# Sequential mutation of an antibody Fv against an XRE family transcriptional regulator

The target was an XRE family transcriptional regulator, of which the sequence shown may be a single domain.

Target sequence: MSGEESTRLARALIEFREAEGISERELARRTWLSEATIRTFERDRGDLPTPTVARSFEEVLGWAPGSIKTAPSEAMGREASADSPMDLE

Starting antibody Fv, heavy then light variable domain: VH: EVQLQQSGTVLARPGTSVKMSCKASGYTFTFYIAHWVKQRPGQGLEWIGSIYPFSGETNYKQKFKGKAKLTAVTSASTAYMEVNSLTNEDSAVYYCTRIDQSRGIDYWGQGTLVTVSA VL: DIQMTQTTSSLSASLGDRVTIGCRASQDFDDHYNWYQQKPDGAVRLLIYYVDELESGVPSRFSGSGSGTHFSLTISNLEQEDIGTYFCHQMDPDSSTFGSGTKLEIK

Co-folded model of the target and the binder:
């Protein structure tokens, strides 16, 4: 998968923590994720988060859903997604 | 005001299926993961699974894989759960919930009572 | 398998008492532990998140403490409205585990 996308996420998380003056533990607290998970994405091993992990990061960063590229966990229940322009309703 | 309005009581026969709904209002439905929780009479709370309406991603507790199916219709701000092959063990109150990514489950629906009897 | 253990299944106390309900996690989840109250009519609400953070609108007589795998909920100055069942809870974005619950009754 693209290392550019995983690098972009890692940089964003580190820059956010440094700008806020917070630890990895505090970021873990704010995202409802483990410290190990925070380190995994900050160390940039080339992996992309699942959509739900990405949502935790997007929320803390103040980013819209879909801003972070994701990898599916186990892709089921596709009907949950909107499939028309009416998503704007 | 955040609300999760669940569908009404179901009386069902063994071997059939039930599909229940959870209509969200007061927030942007696609921004929040939803969890479904089962409670049998006199028992505690048991997690069934989750759905993220934005992506359609679902996750299930192992015992509910193939038993429960979670879906969402984003244009209607409504999550659904279908439980198939009903037995007496499926008689329970089923809750839908909203997940805040910093606080956990912050809102609960009122529950849907399902009673399975011959 | 993740387990959340509440060793006390029921507890009776008098109005005005201070009560403490314990919970133990089968492994350390970085303090991602919540407490929920279920009223006798079935309504459930969040009381405490992240071990000791009080949810908005919850009376200050509720408090949480602990770390690692051992934590507790304390109710000071018990009131009639505090009757219900209290569940400890752990989750991550994709899964959730509840304790078995502690039913609180007033003598």
């Amino acid at each position: 998968m693209s290392g550019e996308e995983s690098t972009r996420l890692a940089r964003a998380l580190i820059e956010f923590r440094e700008a806020e003056g917070i630890s990895e533990r505090e970021l873990a607290r704010r995202t409802w994720l483990s410290e190990a998970t925070i380190r995994t994405f900050e160390r940039d091993r080339g992996d992309l988060p699942t959509p739900t992990v990405a949502r935790s990061f997007e929320e803390v960063l103040g980013w819209a859903p879909g801003s972070i590229k994701t990898a599916p966990s186990e892709a089921m229940g596709r009907e949950a997604s909107a499939d028309s322009p009416m998503d704007l309703e | 005001e955040v609300q999760l309005q669940q569908s009404g009581t179901v009386l069902a026969r063994p071997g059939t299926s039930v599909k229940m709904s959870c209509k969200a209002s007061g927030y942007t439905f696609t921004f929040y993961i939803a969890h479904w929780v089962k409670q049998r009479p006199g028992q505690g709370l048991e997690w069934i699974g989750s759905i993220y309406p934005f992506s359609g991603e679902t996750n299930y507790k192992q015992k509910f894989k193939g038993k429960a199916k979670l879906t969402a219709v984003t244009s209607a701000s409504t999550a659904y759960m279908e439980v198939n092959s009903l037995t007496n063990e499926d008689s329970a109150v089923y809750y839908c919930t909203r997940i805040d990514q910093s606080r956990g489950i912050d809102y609960w629906g009122q529950g849907t009572l399902v009673t399975v009897s011959a | 398998d993740i387990q959340m253990t509440q060793t006390t299944s029921s507890l009776s106390a008098s109005l005005g008492d201070r009560v403490t309900i314990g919970c133990r996690a089968s492994q350390d989840f970085d303090d991602h532990y919540n407490w929920y109250q279920q009223k006798p009519d079935g309504a459930v609400r969040l009381l405490i998140y992240y071990v000791d953070e009080l949810e908005s609108g919850v009376p200050s007589r509720f408090s949480g403490s602990g770390s690692g795998t051992h934590f507790s909920l304390t109710i000071s100055n018990l009131e009639q409205e505090d009757i219900g069942t209290y569940f400890c809870h752990q989750m991550d974005p994709d899964s959730s585990t509840f304790g078995s619950g502690t039913k609180l009754e007033i003598k």

The complexes were computer models and every binding outcome was a prediction drawn from them; none was measured. Binder residues carry the prefix H: or L:, target residues carry none, and numbering runs sequentially along each chain.

## CDR-H2 and the facing light-chain loops

Trial 1 combined H:S55Y + L:D31Y + L:D94T. In the starting design, H:S55 lay against P51, L:D31 formed a salt bridge with R25, and L:D94 hydrogen-bonded to T52. Together the mutations were predicted to be harmless, with computed binding essentially unchanged, and the running best stayed as it was. H:Y55 still lay against P51, but L:Y31 made only slight contact with R25 and L:T94 had no lasting partner. The pose shifted, H:E57 gained a hydrogen bond to T52, and L:P93 reached V53. These gains may have offset the lost charge pairing.

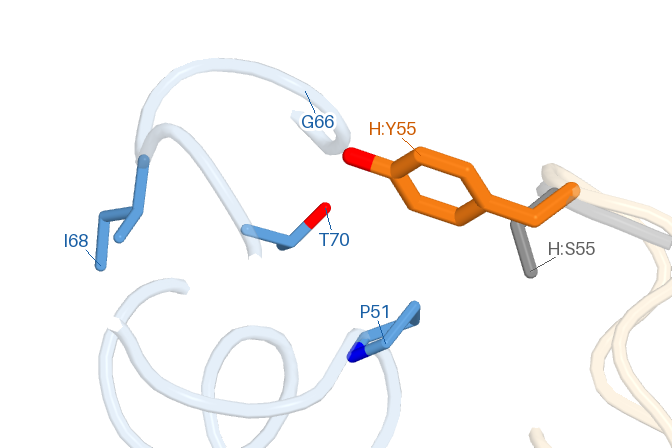
Close-up of H:S55Y with target residues P51, G66, I68 and T70, the old binder laid onto the new pose; the old side chain is gray, the new one orange and the target blue. Here and below, any dashes link polar atoms that lie close in one sampled model; some don't hold up in repeat predictions, and the text doesn't count them.

Trial 2 tested H:P53R + H:G56A + L:Y50W. H:P53 had no lasting contact, H:G56 lay only loosely near M76 and G77, and L:Y50 packed against R29. The variant was a much poorer predicted binder, and it was not carried forward. The model gave no dependable placement for the new side chains, so the contacts do not explain the result or single out a mutation.

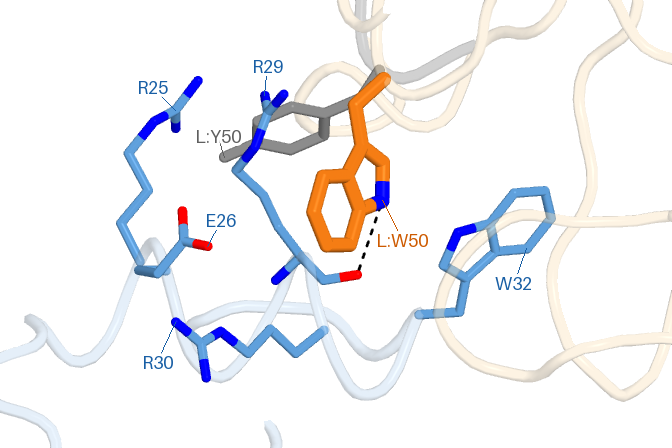
Close-up of L:Y50W with target residues R25, E26, R29, R30 and W32.

Trial 3 paired H:Y52F + H:D100M. H:Y52 packed against P51, T52 and R55, while H:D100 sat near E59, which has the same charge. Computed binding went down, and the running best was kept. H:F52 held P51 and R55 but lost T52, and H:M100 made only slight contact with E59. In the shifted pose, L:D30 and L:H32 lost their hydrogen bonds to the backbones of E35 and L33. Removing a like charge should have eased repulsion, so those lost polar contacts were the likelier cause.

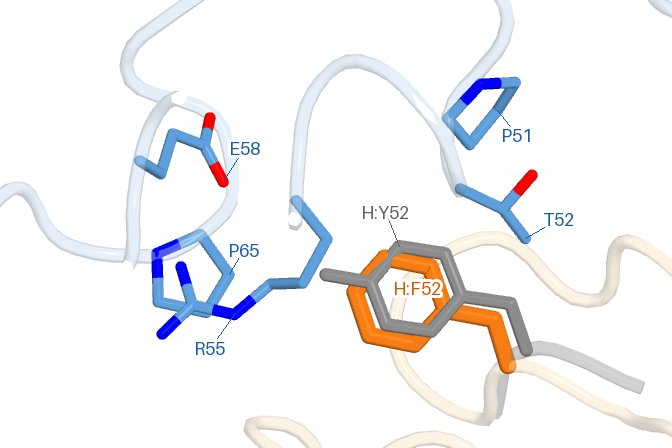
Close-up of H:Y52F with target residues P51, T52, R55, E58 and P65.

## CDR-L1 and CDR-L3 around W32 and L33

Trial 4 introduced L:H32Q + L:D92W. L:H32 packed against R29 and W32 and hydrogen-bonded to the backbone of L33; L:D92 only grazed W32. The double mutant was a better predicted binder and became the running best, with both mutations carried forward. L:Q32 hydrogen-bonded to the backbones of A28 and L33 and kept W32, while L:W92 packed against L33 and S34. H:E57 gained a hydrogen bond to T52, although H:Y52 and L:D94 lost their contacts with that residue. The broad apolar surface of tryptophan probably suited L33 better than a charged aspartate did.

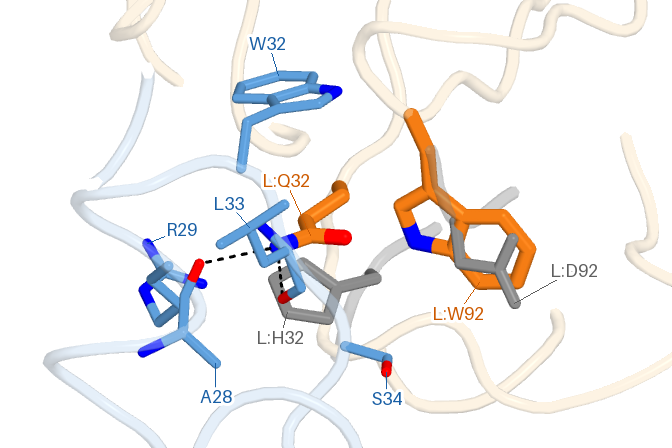
Close-up of L:H32Q and L:D92W with target residues A28, R29, W32, L33 and S34.

Trial 5 joined H:I33S + H:F54L + L:D94Y. H:I33 packed against T52 and R55, H:F54 against P65 and G66, and L:D94 against T52. The model made this variant far less likely to bind, and the running best did not change. H:S33 lost its contacts, H:L54 kept only P65, and L:Y94 turned to T50 and A80 as the pose shifted. Small, polar serine probably could not replace the apolar bulk of isoleucine, though the other two mutations may have contributed.

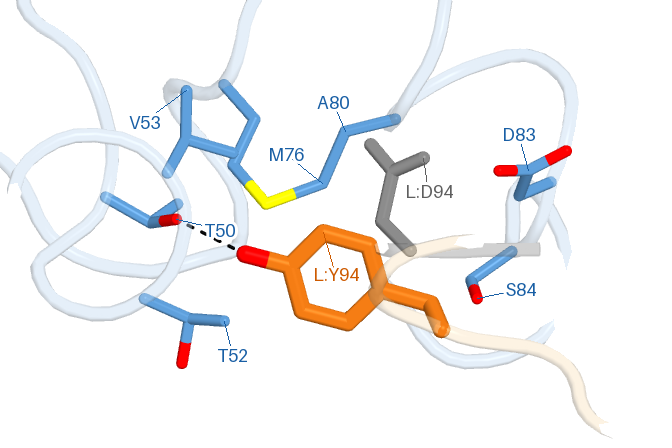
Close-up of L:D94Y with target residues T50, T52, V53, M76, A80, D83 and S84.

## CDR-H2 and CDR-H1 near T52 and P65

Trial 6 brought together H:E57K + H:G104D + L:Y50T. H:E57 hydrogen-bonded to T52, including its backbone, and packed against S73. H:G104 had slight contact with W32, while L:Y50 packed against R29 and W32 and hydrogen-bonded to the backbone of R29. The combination was predicted to be severely harmful and was dropped. No trustworthy new contacts emerged. Reversing the charge at H:57 and removing the aromatic ring at L:50 are both plausible causes, which this trial could not separate.

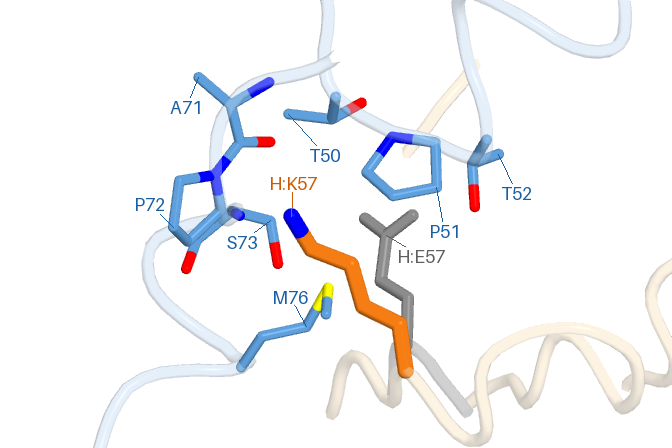
Close-up of H:E57K with target residues T50, P51, T52, A71, P72, S73 and M76, the variant laid onto the earlier design's pose.

Trial 7 changed two aromatic residues, H:F31N + H:F54W. H:F31 made a backbone hydrogen bond to R55 and packed against P65; H:F54 packed against P65 and G66. Computed binding fell sharply, leaving the running best in place. The model did not settle on a reliable arrangement. Asparagine's loss of apolar surface beside P65 may have mattered, but the effect of H:F54W could not be told apart from it.

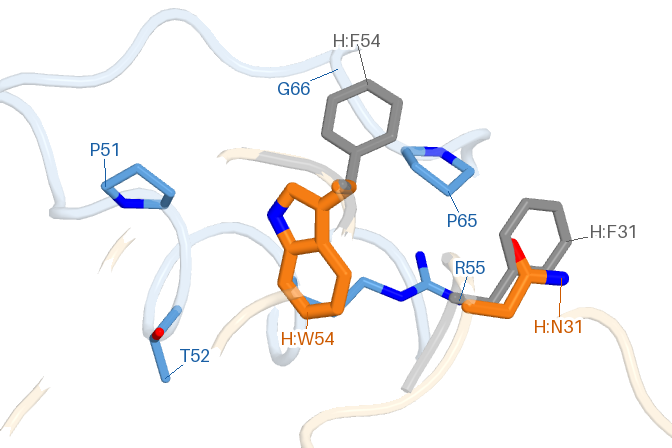
Close-up of H:F54W and H:F31N with target residues P51, T52, R55, P65 and G66, the variant laid onto the earlier design's pose.

## Light-chain positions 32 and 92

Trial 8 applied L:Q32H + L:W92T. L:Q32 hydrogen-bonded to the backbones of A28 and L33 and packed against W32, while L:W92 covered L33 and S34. The result was a poorer predicted binder, and neither mutation was kept. L:H32 retained only W32, and L:T92 touched W32 lightly. H:Y52 and L:D94 regained contact with T52, but H:E57 lost its hydrogen bond there. Threonine was probably too small to replace the packing of tryptophan.

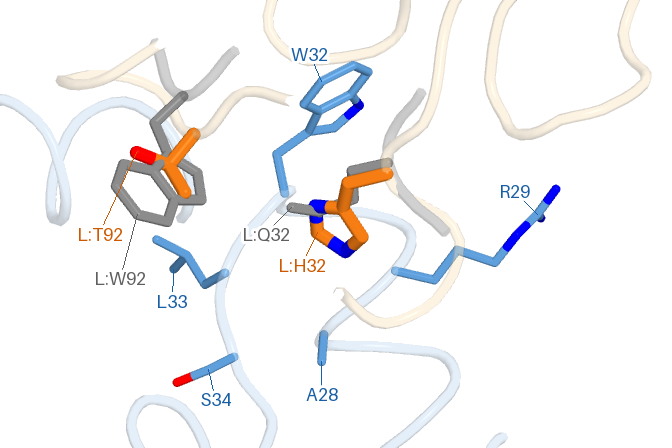
Close-up of L:Q32H and L:W92T with target residues A28, R29, W32, L33 and S34.

## CDR-H3 around W32 and E59

Trial 9 placed H:S102W + H:R103I in the running best. H:S102 lightly touched R30 and W32, and H:R103 lightly touched W32. By the model, the variant was much less likely to bind, so the running best stood. With no dependable pose for either new side chain, the contacts offer no explanation.

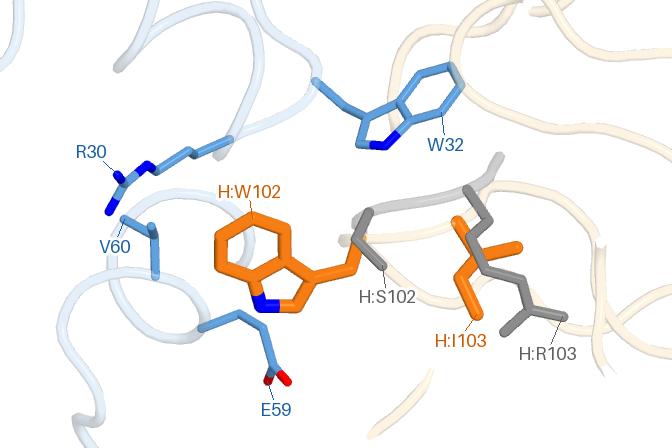
Close-up of H:S102W and H:R103I with target residues R30, W32, E59 and V60.

Trial 10 combined H:I99F + H:Q101T + L:Q32H. H:I99 had no lasting contact, H:Q101 hydrogen-bonded to S56 and packed against S56 and E59, and L:Q32 kept the contacts described above. Computed binding went up, and all three mutations entered the new running best. H:F99 packed against W32. H:T101 kept S56 and E59 and formed a backbone-to-backbone hydrogen bond with W32, while L:H32 reproduced the contacts of L:Q32. L:W92 also reached W32, although L:Y50 lost its hydrogen bond to the backbone of R29. An added aromatic contact at W32 was a likely contributor, but the three effects were not isolated.

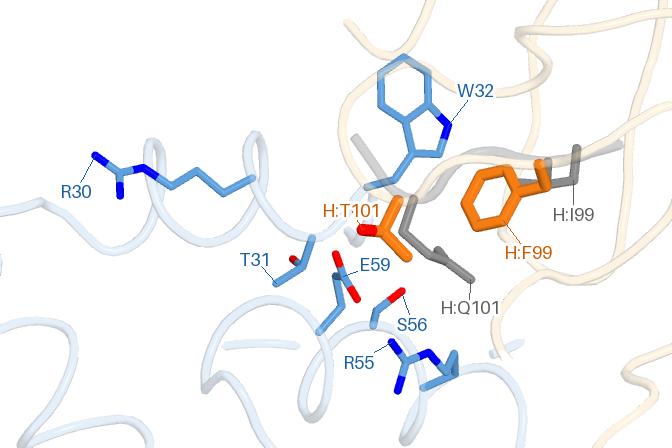
Close-up of H:Q101T and H:I99F with target residues R30, T31, W32, R55, S56 and E59.

## From CDR-H1 and CDR-H2 across to CDR-L3

Trial 11 tested H:F31Y + L:W92D. H:F31 still made its backbone hydrogen bond to R55 and packed against P65; L:W92 packed against W32, L33, S34 and P85. This was a far poorer predicted binder, and the running best was retained. H:Y31 preserved both contacts of its predecessor, whereas L:D92 had none that lasted. The pose shifted, and hydrogen bonds from H:T101, L:D30 and L:H32 were lost. Replacing a large apolar side chain with a charged one was the likeliest cause.

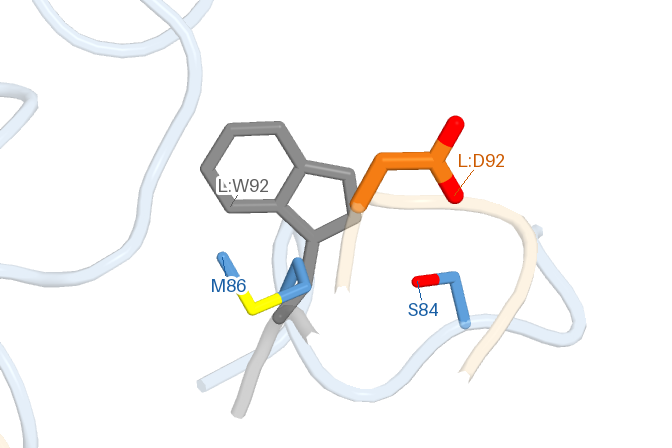
Close-up of L:W92D with target residues S84 and M86, the old binder laid onto the new pose.

Trial 12 paired H:Y52P + H:S102D. H:Y52 packed against P51 and R55, and H:S102 lightly touched R29, R30 and W32. The pair was predicted to be strongly harmful and was discarded. No reliable replacement contacts were seen. Proline's lack of an aromatic ring may explain part of the loss, but H:S102D was not tested separately.

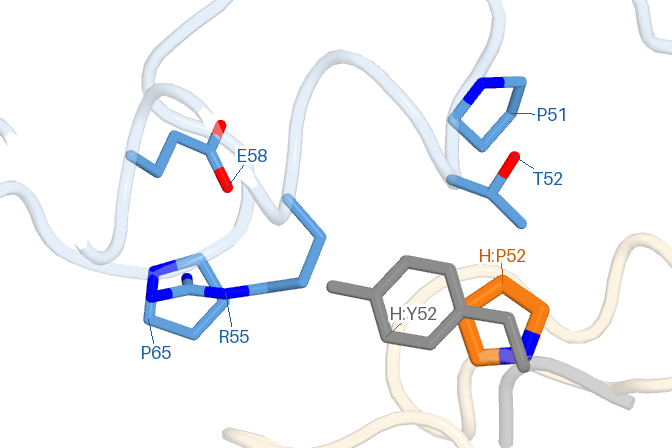
Close-up of H:Y52P with target residues P51, T52, R55, E58 and P65.

## CDR-H3 and CDR-L3 beside S56 and E59

Trial 13 made H:D100T + L:P93V. H:D100 had no lasting contact, and L:P93 packed against L33 and T52. The variant was a better predicted binder, and both mutations were carried into a new running best. H:T100 lightly touched W32 and E59. L:V93 kept L33 and T52, added S56, and formed a backbone-to-backbone hydrogen bond with W32. H:Y32 gained E59 and H:I33 gained R55, while L:D31 lost its salt bridge with R25. Valine's backbone can hydrogen-bond more freely than proline's, which may have helped.

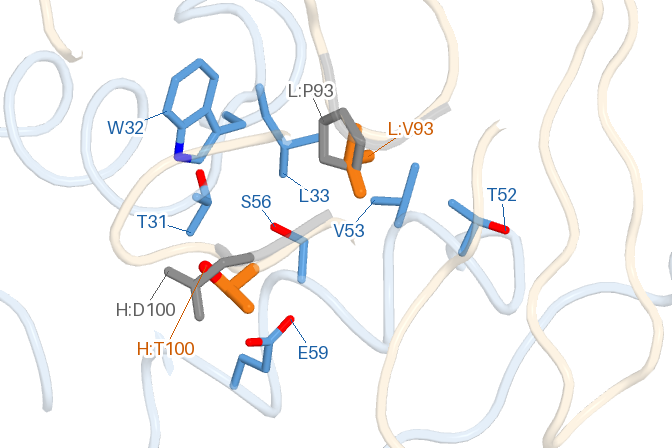
Close-up of L:P93V and H:D100T with target residues T31, W32, L33, T52, V53, S56 and E59, the old binder laid onto the new pose.

Trial 14 introduced H:T101Y + H:G104L. H:T101 made backbone hydrogen bonds to W32 and E59 and packed against W32, S56, E59 and V60; H:G104 lightly touched W32. Computed binding declined, and the running best was unchanged. H:Y101 gained T31, R55 and hydrogen bonds to S56, and H:L104 packed against W32. However, the pose shifted, and H:Y32 and H:I33 lost E59 and R55. The larger side chains may have gained local contacts at the expense of their neighbours.

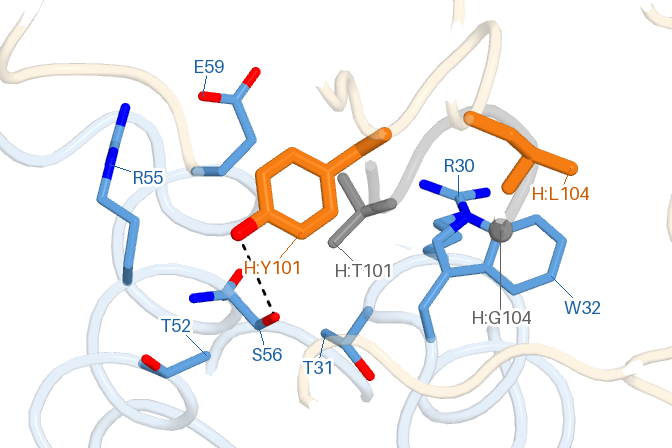
Close-up of H:T101Y and H:G104L with target residues R30, T31, W32, T52, R55, S56 and E59.

Trial 15 tested H:F99L + L:N34G. H:F99 packed against W32, which L:N34 only grazed. The model rated the variant far less likely to bind, and it was set aside. Neither new residue held a lasting target contact. H:T100 and H:T101 gained hydrogen bonds to E59, but H:Y32 lost that residue and H:I33 lost R55. Leucine's lack of an aromatic ring probably weakened the match to W32.

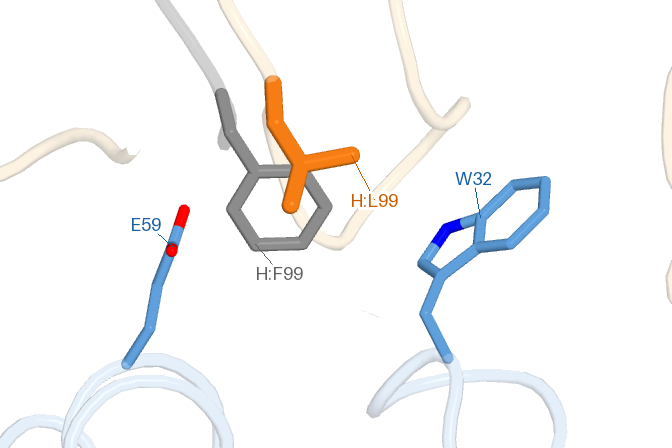
Close-up of H:F99L with target residues W32 and E59.

## CDR-H2 and CDR-L1 at R55 and R29

Trial 16 joined H:Y52K + L:H32Y. H:Y52 packed against P51 and R55; L:H32 packed against R29 and W32 and hydrogen-bonded to the backbones of A28 and R29. This proved a much poorer predicted binder, and the running best remained. No dependable contacts formed. Lysine would bring positive charge towards R55, a plausible source of repulsion, though L:H32Y may also have contributed.

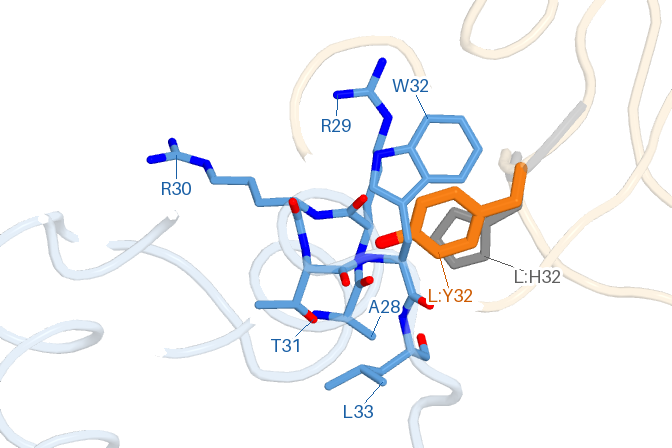
Close-up of L:H32Y with target residues A28, R29, R30, T31, W32 and L33, the variant laid onto the earlier design's pose.

## The final interface and what the target favored

The design from trial 13 was the overall best, and a far better predicted binder than the start. It differed by H:I99F, H:D100T, H:Q101T, L:D92W and L:P93V; L:32 had returned to histidine.

Final design, heavy then light variable domain: VH: EVQLQQSGTVLARPGTSVKMSCKASGYTFTFYIAHWVKQRPGQGLEWIGSIYPFSGETNYKQKFKGKAKLTAVTSASTAYMEVNSLTNEDSAVYYCTRFTTSRGIDYWGQGTLVTVSA VL: DIQMTQTTSSLSASLGDRVTIGCRASQDFDDHYNWYQQKPDGAVRLLIYYVDELESGVPSRFSGSGSGTHFSLTISNLEQEDIGTYFCHQMWVDSSTFGSGTKLEIK

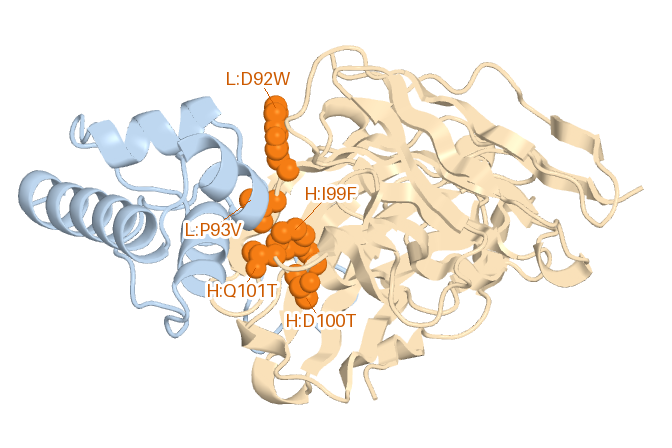
The whole final complex, with the target pale blue, the binder pale orange and the side chains that differ from the start shown as orange spheres.

The predictions favored a binder that surrounded W32 with aromatic and apolar side chains. H:99 suited phenylalanine, and L:92 suited tryptophan, which also covered L33 and S34; aspartate and threonine at L:92 went with poorer outcomes. L:V93 added apolar contact and a backbone hydrogen bond. H:101 favored small threonine beside S56 and E59, while L:32 accepted histidine or glutamine.

Along P51, T52, R55 and P65, the predictions favored keeping tyrosine at H:52, apolar residues at H:33 and H:54, an aromatic residue at H:31, and acidic glutamate at H:57 near T52. L:Y50 was best left in place, and L:D30 and L:D31 offered negative charge to R25 and R29, although the neutral result of trial 1 suggested that L:D31 was not essential.

The changes to avoid were lysine at H:52 or H:57, loss of apolar bulk at H:33 or L:92, and acidic residues close to E59. Substitutions at H:102 to H:104 also went with poorer predictions. Because every trial combined mutations, these preferences remain inferences about positions, not isolated effects.